# A nanobody meets a VOC domain, side chain by side chain

Our target is a VOC domain-containing protein, or possibly one domain of it: MRVRSTAIALTVDDVPTSTKFLADHFGYTERMAADGFASLGRDHTGPDLIFMRRGLEVLPPTLRDVHTAGTIVAFVVDDLDAEQDRLRAEGVEPFLPIREEPWGERLLLVSDPNGVVYELVEWADPGSGR

Our starting binder is a nanobody of 123 residues: EVQLVESGGGLVQPGRSLTLSCAASGFTVSDYLMGWYRQAPGKQRELVAAITGDLKMYADSVKGRFTISRDNAKNSIYLQMNSLRPEDTALYYCAKREGLDPLLIYDDDYDYWGQGTQVTVSS

Predicted starting complex, target first:
């Protein structure tokens, strides 16, 4: 299979608030918008993100009245401490502040006003052995 | 036979308006996602606006200035372009997608395109 593009669509109650959150804090740019729809992208890193208002008639019936749950949008970053400081300065408090796992993964979790969960991850230096 | 015929382009001054038309034959426009695309010389083709069901989607660069619409009786779609800028200069194409899913805006492999209509905005 040759994949030409990827996007993830998330159903939310308030599309503008999730759109603004990604644009303000995660470097996303709005590409397309409608009432109850927004498509956002970044400089070719990761898939595009789409927010669709719960209840849109173009949604499949099984997804139409479902608010997104059980999804984590993850970003691998170079300096997790700097990103936590930046997010806090921008008014975003992680509901899980930086935690280090026994295998060397460091992560934090934030949520947007719709409850969509975003994870920032920094891996321990894989070559250092330190 | 599927055909898409764009019209309504021209040379206009900045700040003026144009209405583009796309007459479709061989299919019913309301059964598919329909889009307007544009390509300036030396640039990649870009999605400007799309319509599927009651959902009207716009690129950030044209939001608030352009309006897409559909007339089912004439089996046509339109693009009302207001407050035109020099950067809107391009060859404008009408396109048909193979369904109503708004996610089809991410597939750049289109089955059918019109010939295009030129819009030139210059002082």
């Amino acid at each position: 299979m040759r994949v030409r593009s990827t996007a993830i669509a998330l159903t939310v109650d308030d599309v503008p608030t999730s759109t603004k959150f990604l644009a303000d804090h995660f470097g996303y740019t709005e590409r397309m918008a409608a009432d109850g729809f927004a498509s956002l992208g970044r400089d070719h890193t990761g898939p595009d993100l789409i927010f669709m208002r719960r209840g849109l008639e173009v949604l499949p019936p099984t997804l139409r009245d479902v608010h997104t749950a059980g999804t984590i949008v993850a970003f691998v970053v170079d300096d997790l401490d700097a990103e936590q400081d930046r997010l806090r300065a921008e008014g975003v408090e992680p509901f899980l502040p930086i935690r280090e796992e026994p295998w060397g993964e460091r992560l934090l979790l934030v949520s947007d006003p719709n409850g969509v969960v975003y994870e920032l991850v920094e891996w321990a230096d894989p070559g250092s052995g330190r | 036979e599927v055909q898409l015929v764009e019209s309504g382009g021209g040379l206009v001054q900045p700040g003026r308006s144009l209405t583009l038309s796309c007459a479709a034959s061989g299919f019913t426009v309301s059964d598919y996602l329909m889009g307007w695309y544009r390509q300036a010389p030396g640039k990649q083709r870009e999605l400007v606006a799309a319509i599927t069901g009651d959902l009207k989607m716009y690129a950030d660069s044209v939001k608030g200035r352009f309006t897409i619409s559909r007339d089912n009786a004439k089996n046509s779609i339109y693009l009302q372009m207001n407050s035109l800028r020099p950067e809107d200069t391009a060859l404008y194409y009408c396109a048909k997608r193979e369904g109503l899913d708004p996610l089809l805006i991410y597939d750049d492999d289109y089955d059918y395109w019109g010939q295009g209509t030129q819009v030139t905005v210059s002082s």

The site lies mostly on the target's strands, where Met32, Ala34, Phe37 and Ile50 offer a hydrophobic surface. Loops contribute Arg4, Glu57 and Val58. The nanobody engages this site with CDR2, CDR3 and a few framework residues. We number each chain sequentially, without an antibody numbering scheme.

Every structure and binding outcome here is a computational prediction, and none is a measurement. We compare each candidate with the working design, meaning the best one so far.

## CDR2 and CDR3 around target Phe37

We begin in CDR2 with Tyr58→Phe. The tyrosine's backbone forms a hydrogen bond with the backbone of target Ala33. Predicted binding is essentially unchanged, and we keep tyrosine. The candidate has no reliable pose, but the outcome suggests that the hydroxyl contributes little.

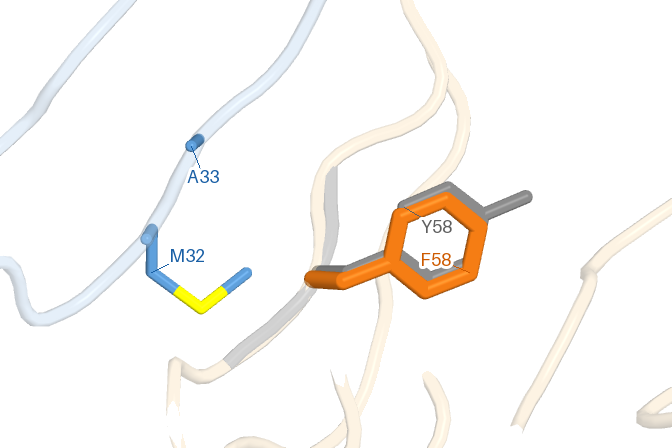
Tyr58→Phe, with the old side chain in gray, the new one in orange, and target Met32 and Ala33 in blue. The close-ups each come from a single predicted structure, whose polar contacts are dashed; a bond that most other predictions lack is treated as absent in the text.

Nearby, Leu55 rests against target Ala34 and Phe37, and we try Leu55→Tyr. Predicted binding weakens. We cannot place the tyrosine with confidence, though a larger, more polar side chain may fit this hydrophobic spot poorly.

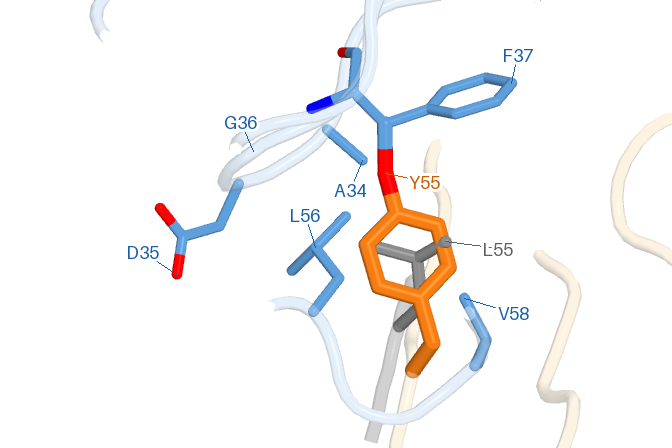
Leu55→Tyr among target Ala34, Phe37, Leu56 and Val58.

In CDR3, Pro102→Ile replaces a residue that touches target Phe37 and Val58. The result is weaker predicted binding, with an uncertain pose. Isoleucine is hydrophobic too, so the loss may lie in the backbone restraint that proline's ring provides.

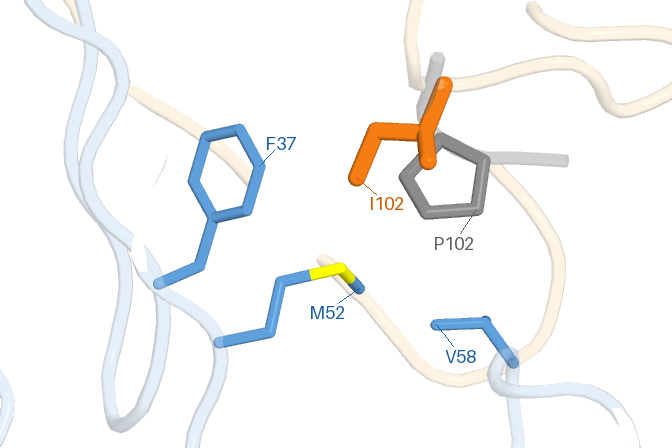
Pro102→Ile beside target Phe37, Met52 and Val58.

Back at the leucine that meets target Ala34 and Phe37, what about Leu55→Val? Binding is predicted to be weaker here too, and no dependable pose emerges. Valine may be too short, which together with the tyrosine result suggests a preference for leucine's size and shape.

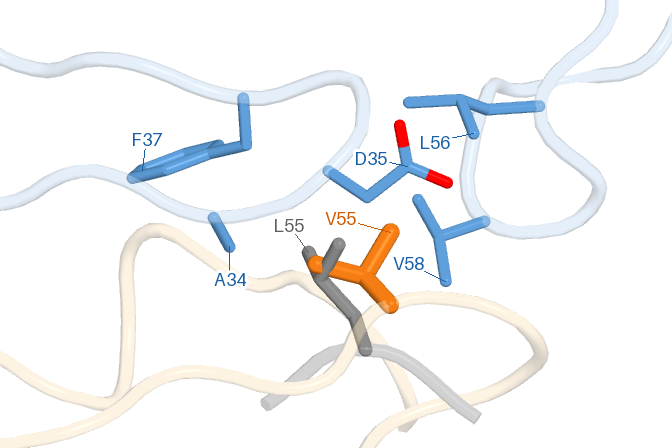
Leu55→Val with target Ala34, Phe37, Leu56 and Val58.

Ile105→Arg changes a CDR3 residue lying against target Met32 and Phe37. Predicted binding comes out weaker. Where the arginine settles is unclear, but burying a charge against those nonpolar side chains would probably be costly.

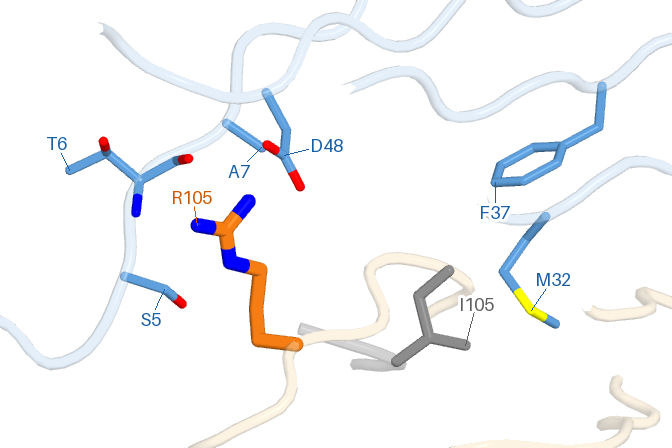
Ile105→Arg, laid onto the earlier design's pose, with target Ala7, Met32, Phe37 and Asp48.

Next is Met57→Leu in CDR2, where the methionine contacts target Ala34 and Phe37. This weakens predicted binding and leaves the pose unresolved. Perhaps methionine's flexible, unbranched chain follows the surface in a way that leucine cannot.

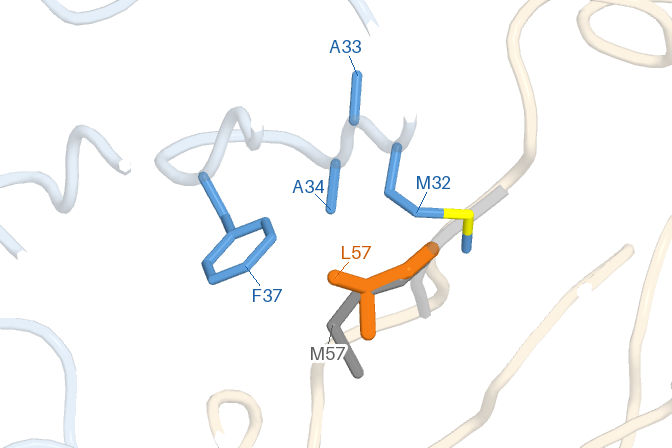
Met57→Leu near target Met32, Ala33, Ala34 and Phe37.

With Ile105→Phe, we offer target Met32 and Phe37 an aromatic ring in place of their isoleucine neighbor. The prediction is weaker binding, without a trustworthy pose. Since neither arginine nor phenylalanine serves, compact shape may matter here as well as hydrophobicity. Our working design is still the starting sequence.

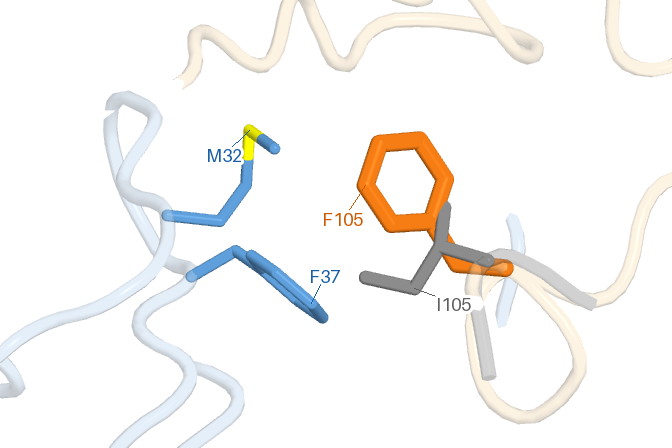
Ile105→Phe beside target Met32 and Phe37.

## CDR2 and the target loop at Val58

Now consider Gly53→Leu, at a CDR2 glycine that makes no consistent contact with the target. Predicted binding is stronger, and this becomes the working design. Leu53 reaches target Val58, while binder Leu55 gains contacts with target Leu56 and Val58. The likely benefit is a hydrophobic interface that extends farther onto this loop.

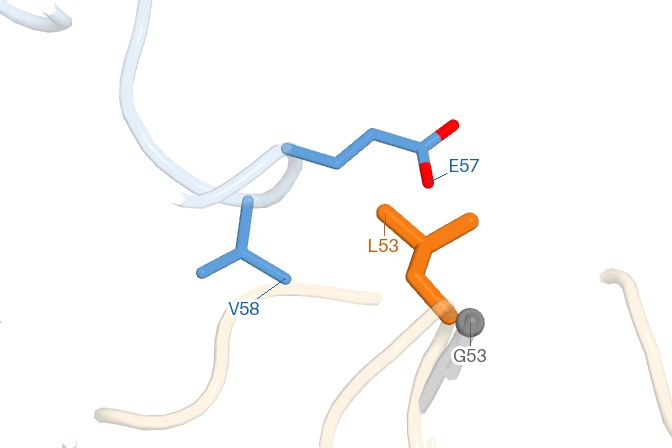
Gly53→Leu with target Glu57 and Val58.

## Along CDR3

Binder Asp109 lies against target Arg4 and forms a salt bridge with it, and Asp109→Gly removes that side chain. Predicted binding stays about level, so the aspartate remains. Glycine only grazes Arg4, and binder Leu55 loses touch with target Leu56. This salt bridge seems dispensable, perhaps because binder Asp107 also pairs with Arg4.

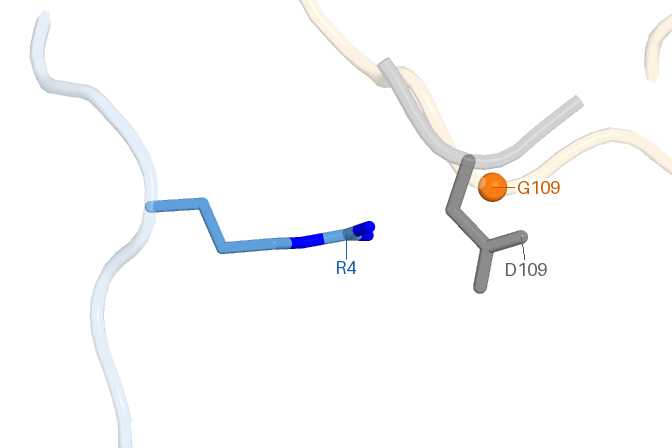
Asp109→Gly beside target Arg4.

We turn to Tyr106→Leu. The tyrosine sits against target Ala7, Asp48 and Ile50, hydrogen-bonds to Ser39, and makes a backbone hydrogen bond to Ser5. Predicted binding becomes much stronger, and we carry Leu106 forward alongside Leu53. Leucine keeps the Asp48 and Ile50 contacts but gives up Ala7 and the hydrogen bonds, and binder Leu55 parts from target Leu56. These contacts do not explain the gain, although a smaller side chain might let the loop sit more comfortably.

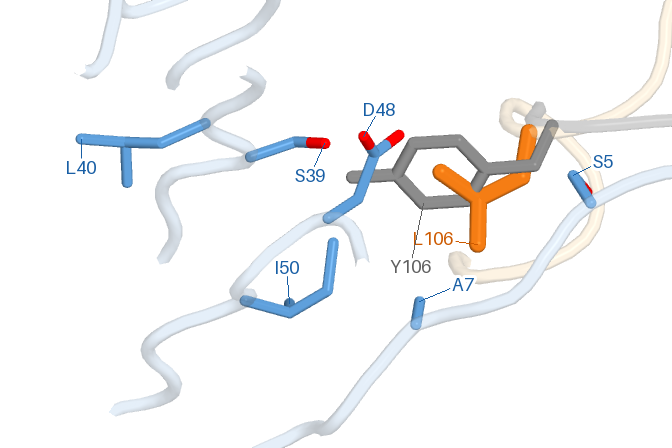
Tyr106→Leu among target Ser5, Ala7, Ser39, Asp48 and Ile50.

Leu104→Phe enlarges a binder residue with no lasting target contact. This candidate is predicted to bind more weakly. The ring reaches target Ser5, Thr6 and Ala7, while binder Leu106 picks up target Arg31 and Met32, and binder Leu55 trades target Ala34 for Leu56. But binder Ile105 leaves target Phe37, and the salt bridge from binder Asp107 to target Arg4 breaks. The added contacts appear to displace more valuable ones.

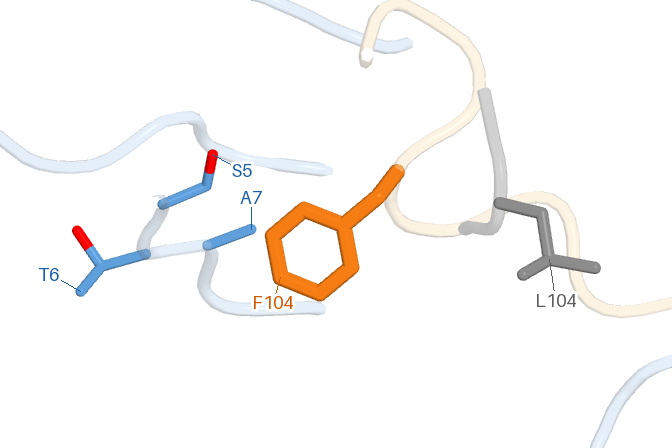
Leu104→Phe with target Ser5, Thr6 and Ala7.

Pro102→Tyr returns us to the proline against target Phe37 and Val58. Predicted binding is far weaker. Tyrosine keeps Val58 but exchanges Phe37 for target Met52. Binder Asp54 gains a hydrogen bond to the backbone of target Glu57, and binder Leu106 reaches target Arg31. Meanwhile, binder Leu103, Ile105 and Asp107 lose target Ile50, Phe37 and Arg4, respectively. Such scattered losses suggest that proline organizes the loop.

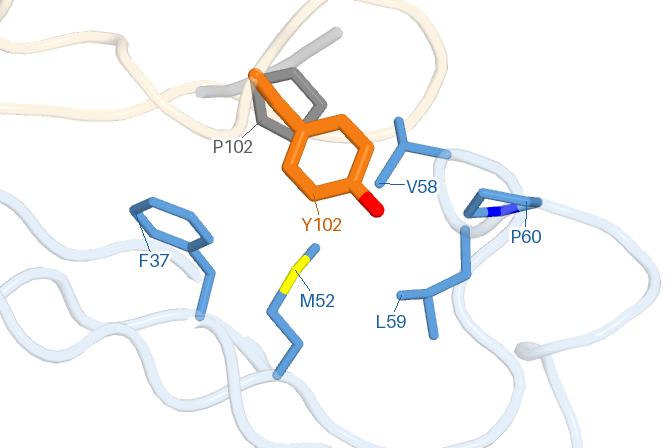
Pro102→Tyr near target Phe37, Met52 and Val58.

## The target strands at Ala33 and Phe37

Tyr58→Glu puts a charge on the CDR2 residue whose backbone pairs with target Ala33. We get stronger predicted binding, and Glu58 joins the working design. The backbone hydrogen bond persists, while binder Met57 loses contact with target Ala34. Neither substitution at this position suggests a need for tyrosine, but the contacts leave glutamate's advantage unexplained.

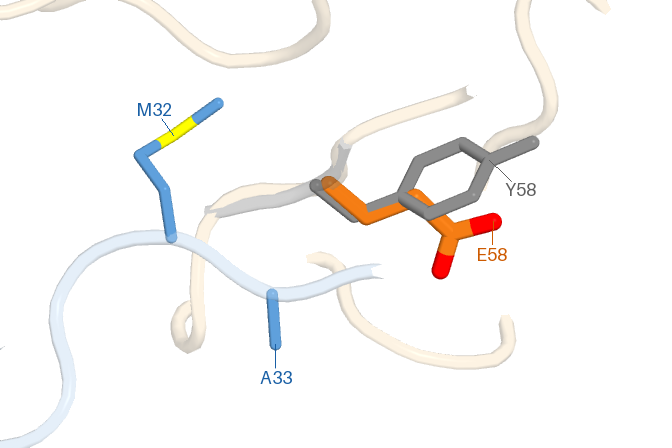
Tyr58→Glu beside target Met32 and Ala33.

Pro102→Met places a flexible chain where proline meets target Phe37 and Val58. Predicted binding weakens sharply. Methionine retains those partners and adds target Met52, and binder Asp54 now touches target Glu57 and hydrogen-bonds to the backbones of Glu57 and Val58. Yet binder Leu106 comes away from target Asp48 and Ile50. A role for proline in shaping CDR3 would account for isoleucine, tyrosine and methionine alike.

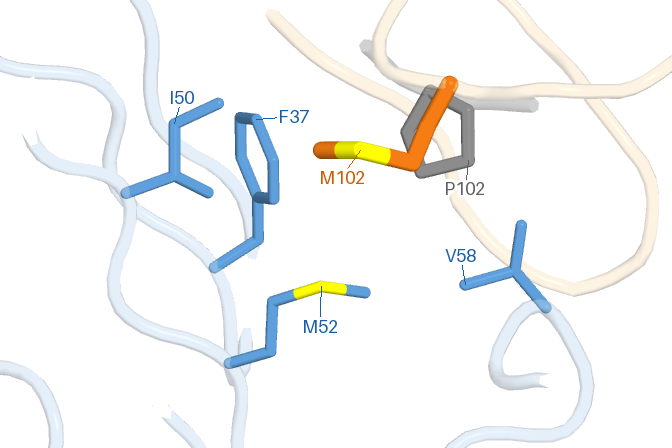
Pro102→Met among target Phe37, Ile50, Met52 and Val58.

In the working design, Met57 still leans on target Phe37, and we try Met57→Asp. Predicted binding is much weaker, so methionine stays. There is no reliable pose to inspect. As with leucine, reach and flexibility may be lost, and aspartate would also bring a charge to a hydrophobic surface.

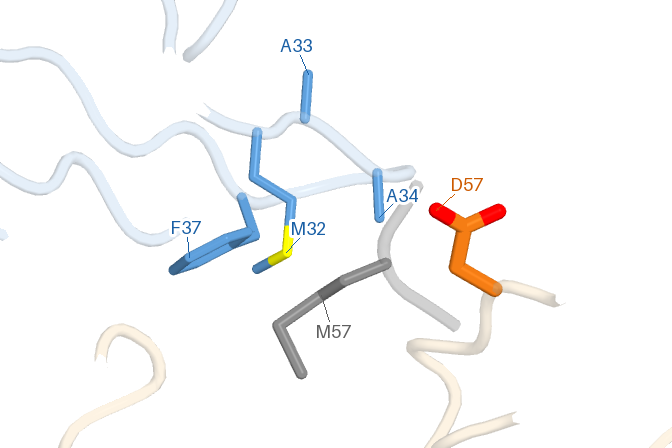
Met57→Asp near target Met32, Ala33, Ala34 and Phe37.

## The whole interface

The best design overall combines Gly53→Leu, Tyr58→Glu and Tyr106→Leu: EVQLVESGGGLVQPGRSLTLSCAASGFTVSDYLMGWYRQAPGKQRELVAAITLDLKMEADSVKGRFTISRDNAKNSIYLQMNSLRPEDTALYYCAKREGLDPLLILDDDYDYWGQGTQVTVSS

Its predicted binding is much stronger than that of the starting nanobody, and its interface is modelled with confidence.

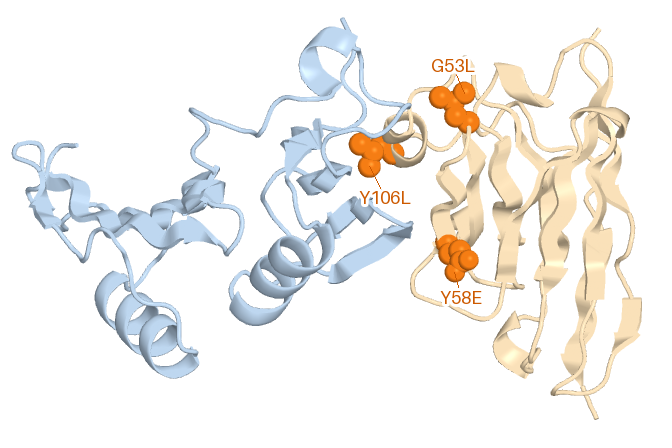
The final complex, with the target in pale blue, the binder in pale orange, and the side chains that differ from the start as orange spheres.

So what does this target want? The predictions favor well-fitted hydrophobic side chains around target Phe37, supplied by binder Leu55, Met57, Pro102 and Ile105. Every replacement tried at those positions weakens predicted binding, even the conservative ones. They also favor leucine at binder position 53, against target Glu57 and Val58, and leucine over tyrosine at 106, against target Asp48 and Ile50.

Around that center, binder Glu58 and Asp60 pair through their backbones with target Ala33 and Arg31, and glutamate is preferred to tyrosine at 58. Binder Lys63 and Asp107 form salt bridges with target Glu30 and Arg4, while binder Leu47 covers target Met32 and binder Leu103 covers target Ala9 and Ile50, though none of these four is tested by substitution.

The predictions argue against charge at binder positions 57 and 105, aromatic bulk at 55, 104 and 105, and giving up the proline at 102. On this surface, they reward side chains that fit more consistently than side chains that simply touch more of the target.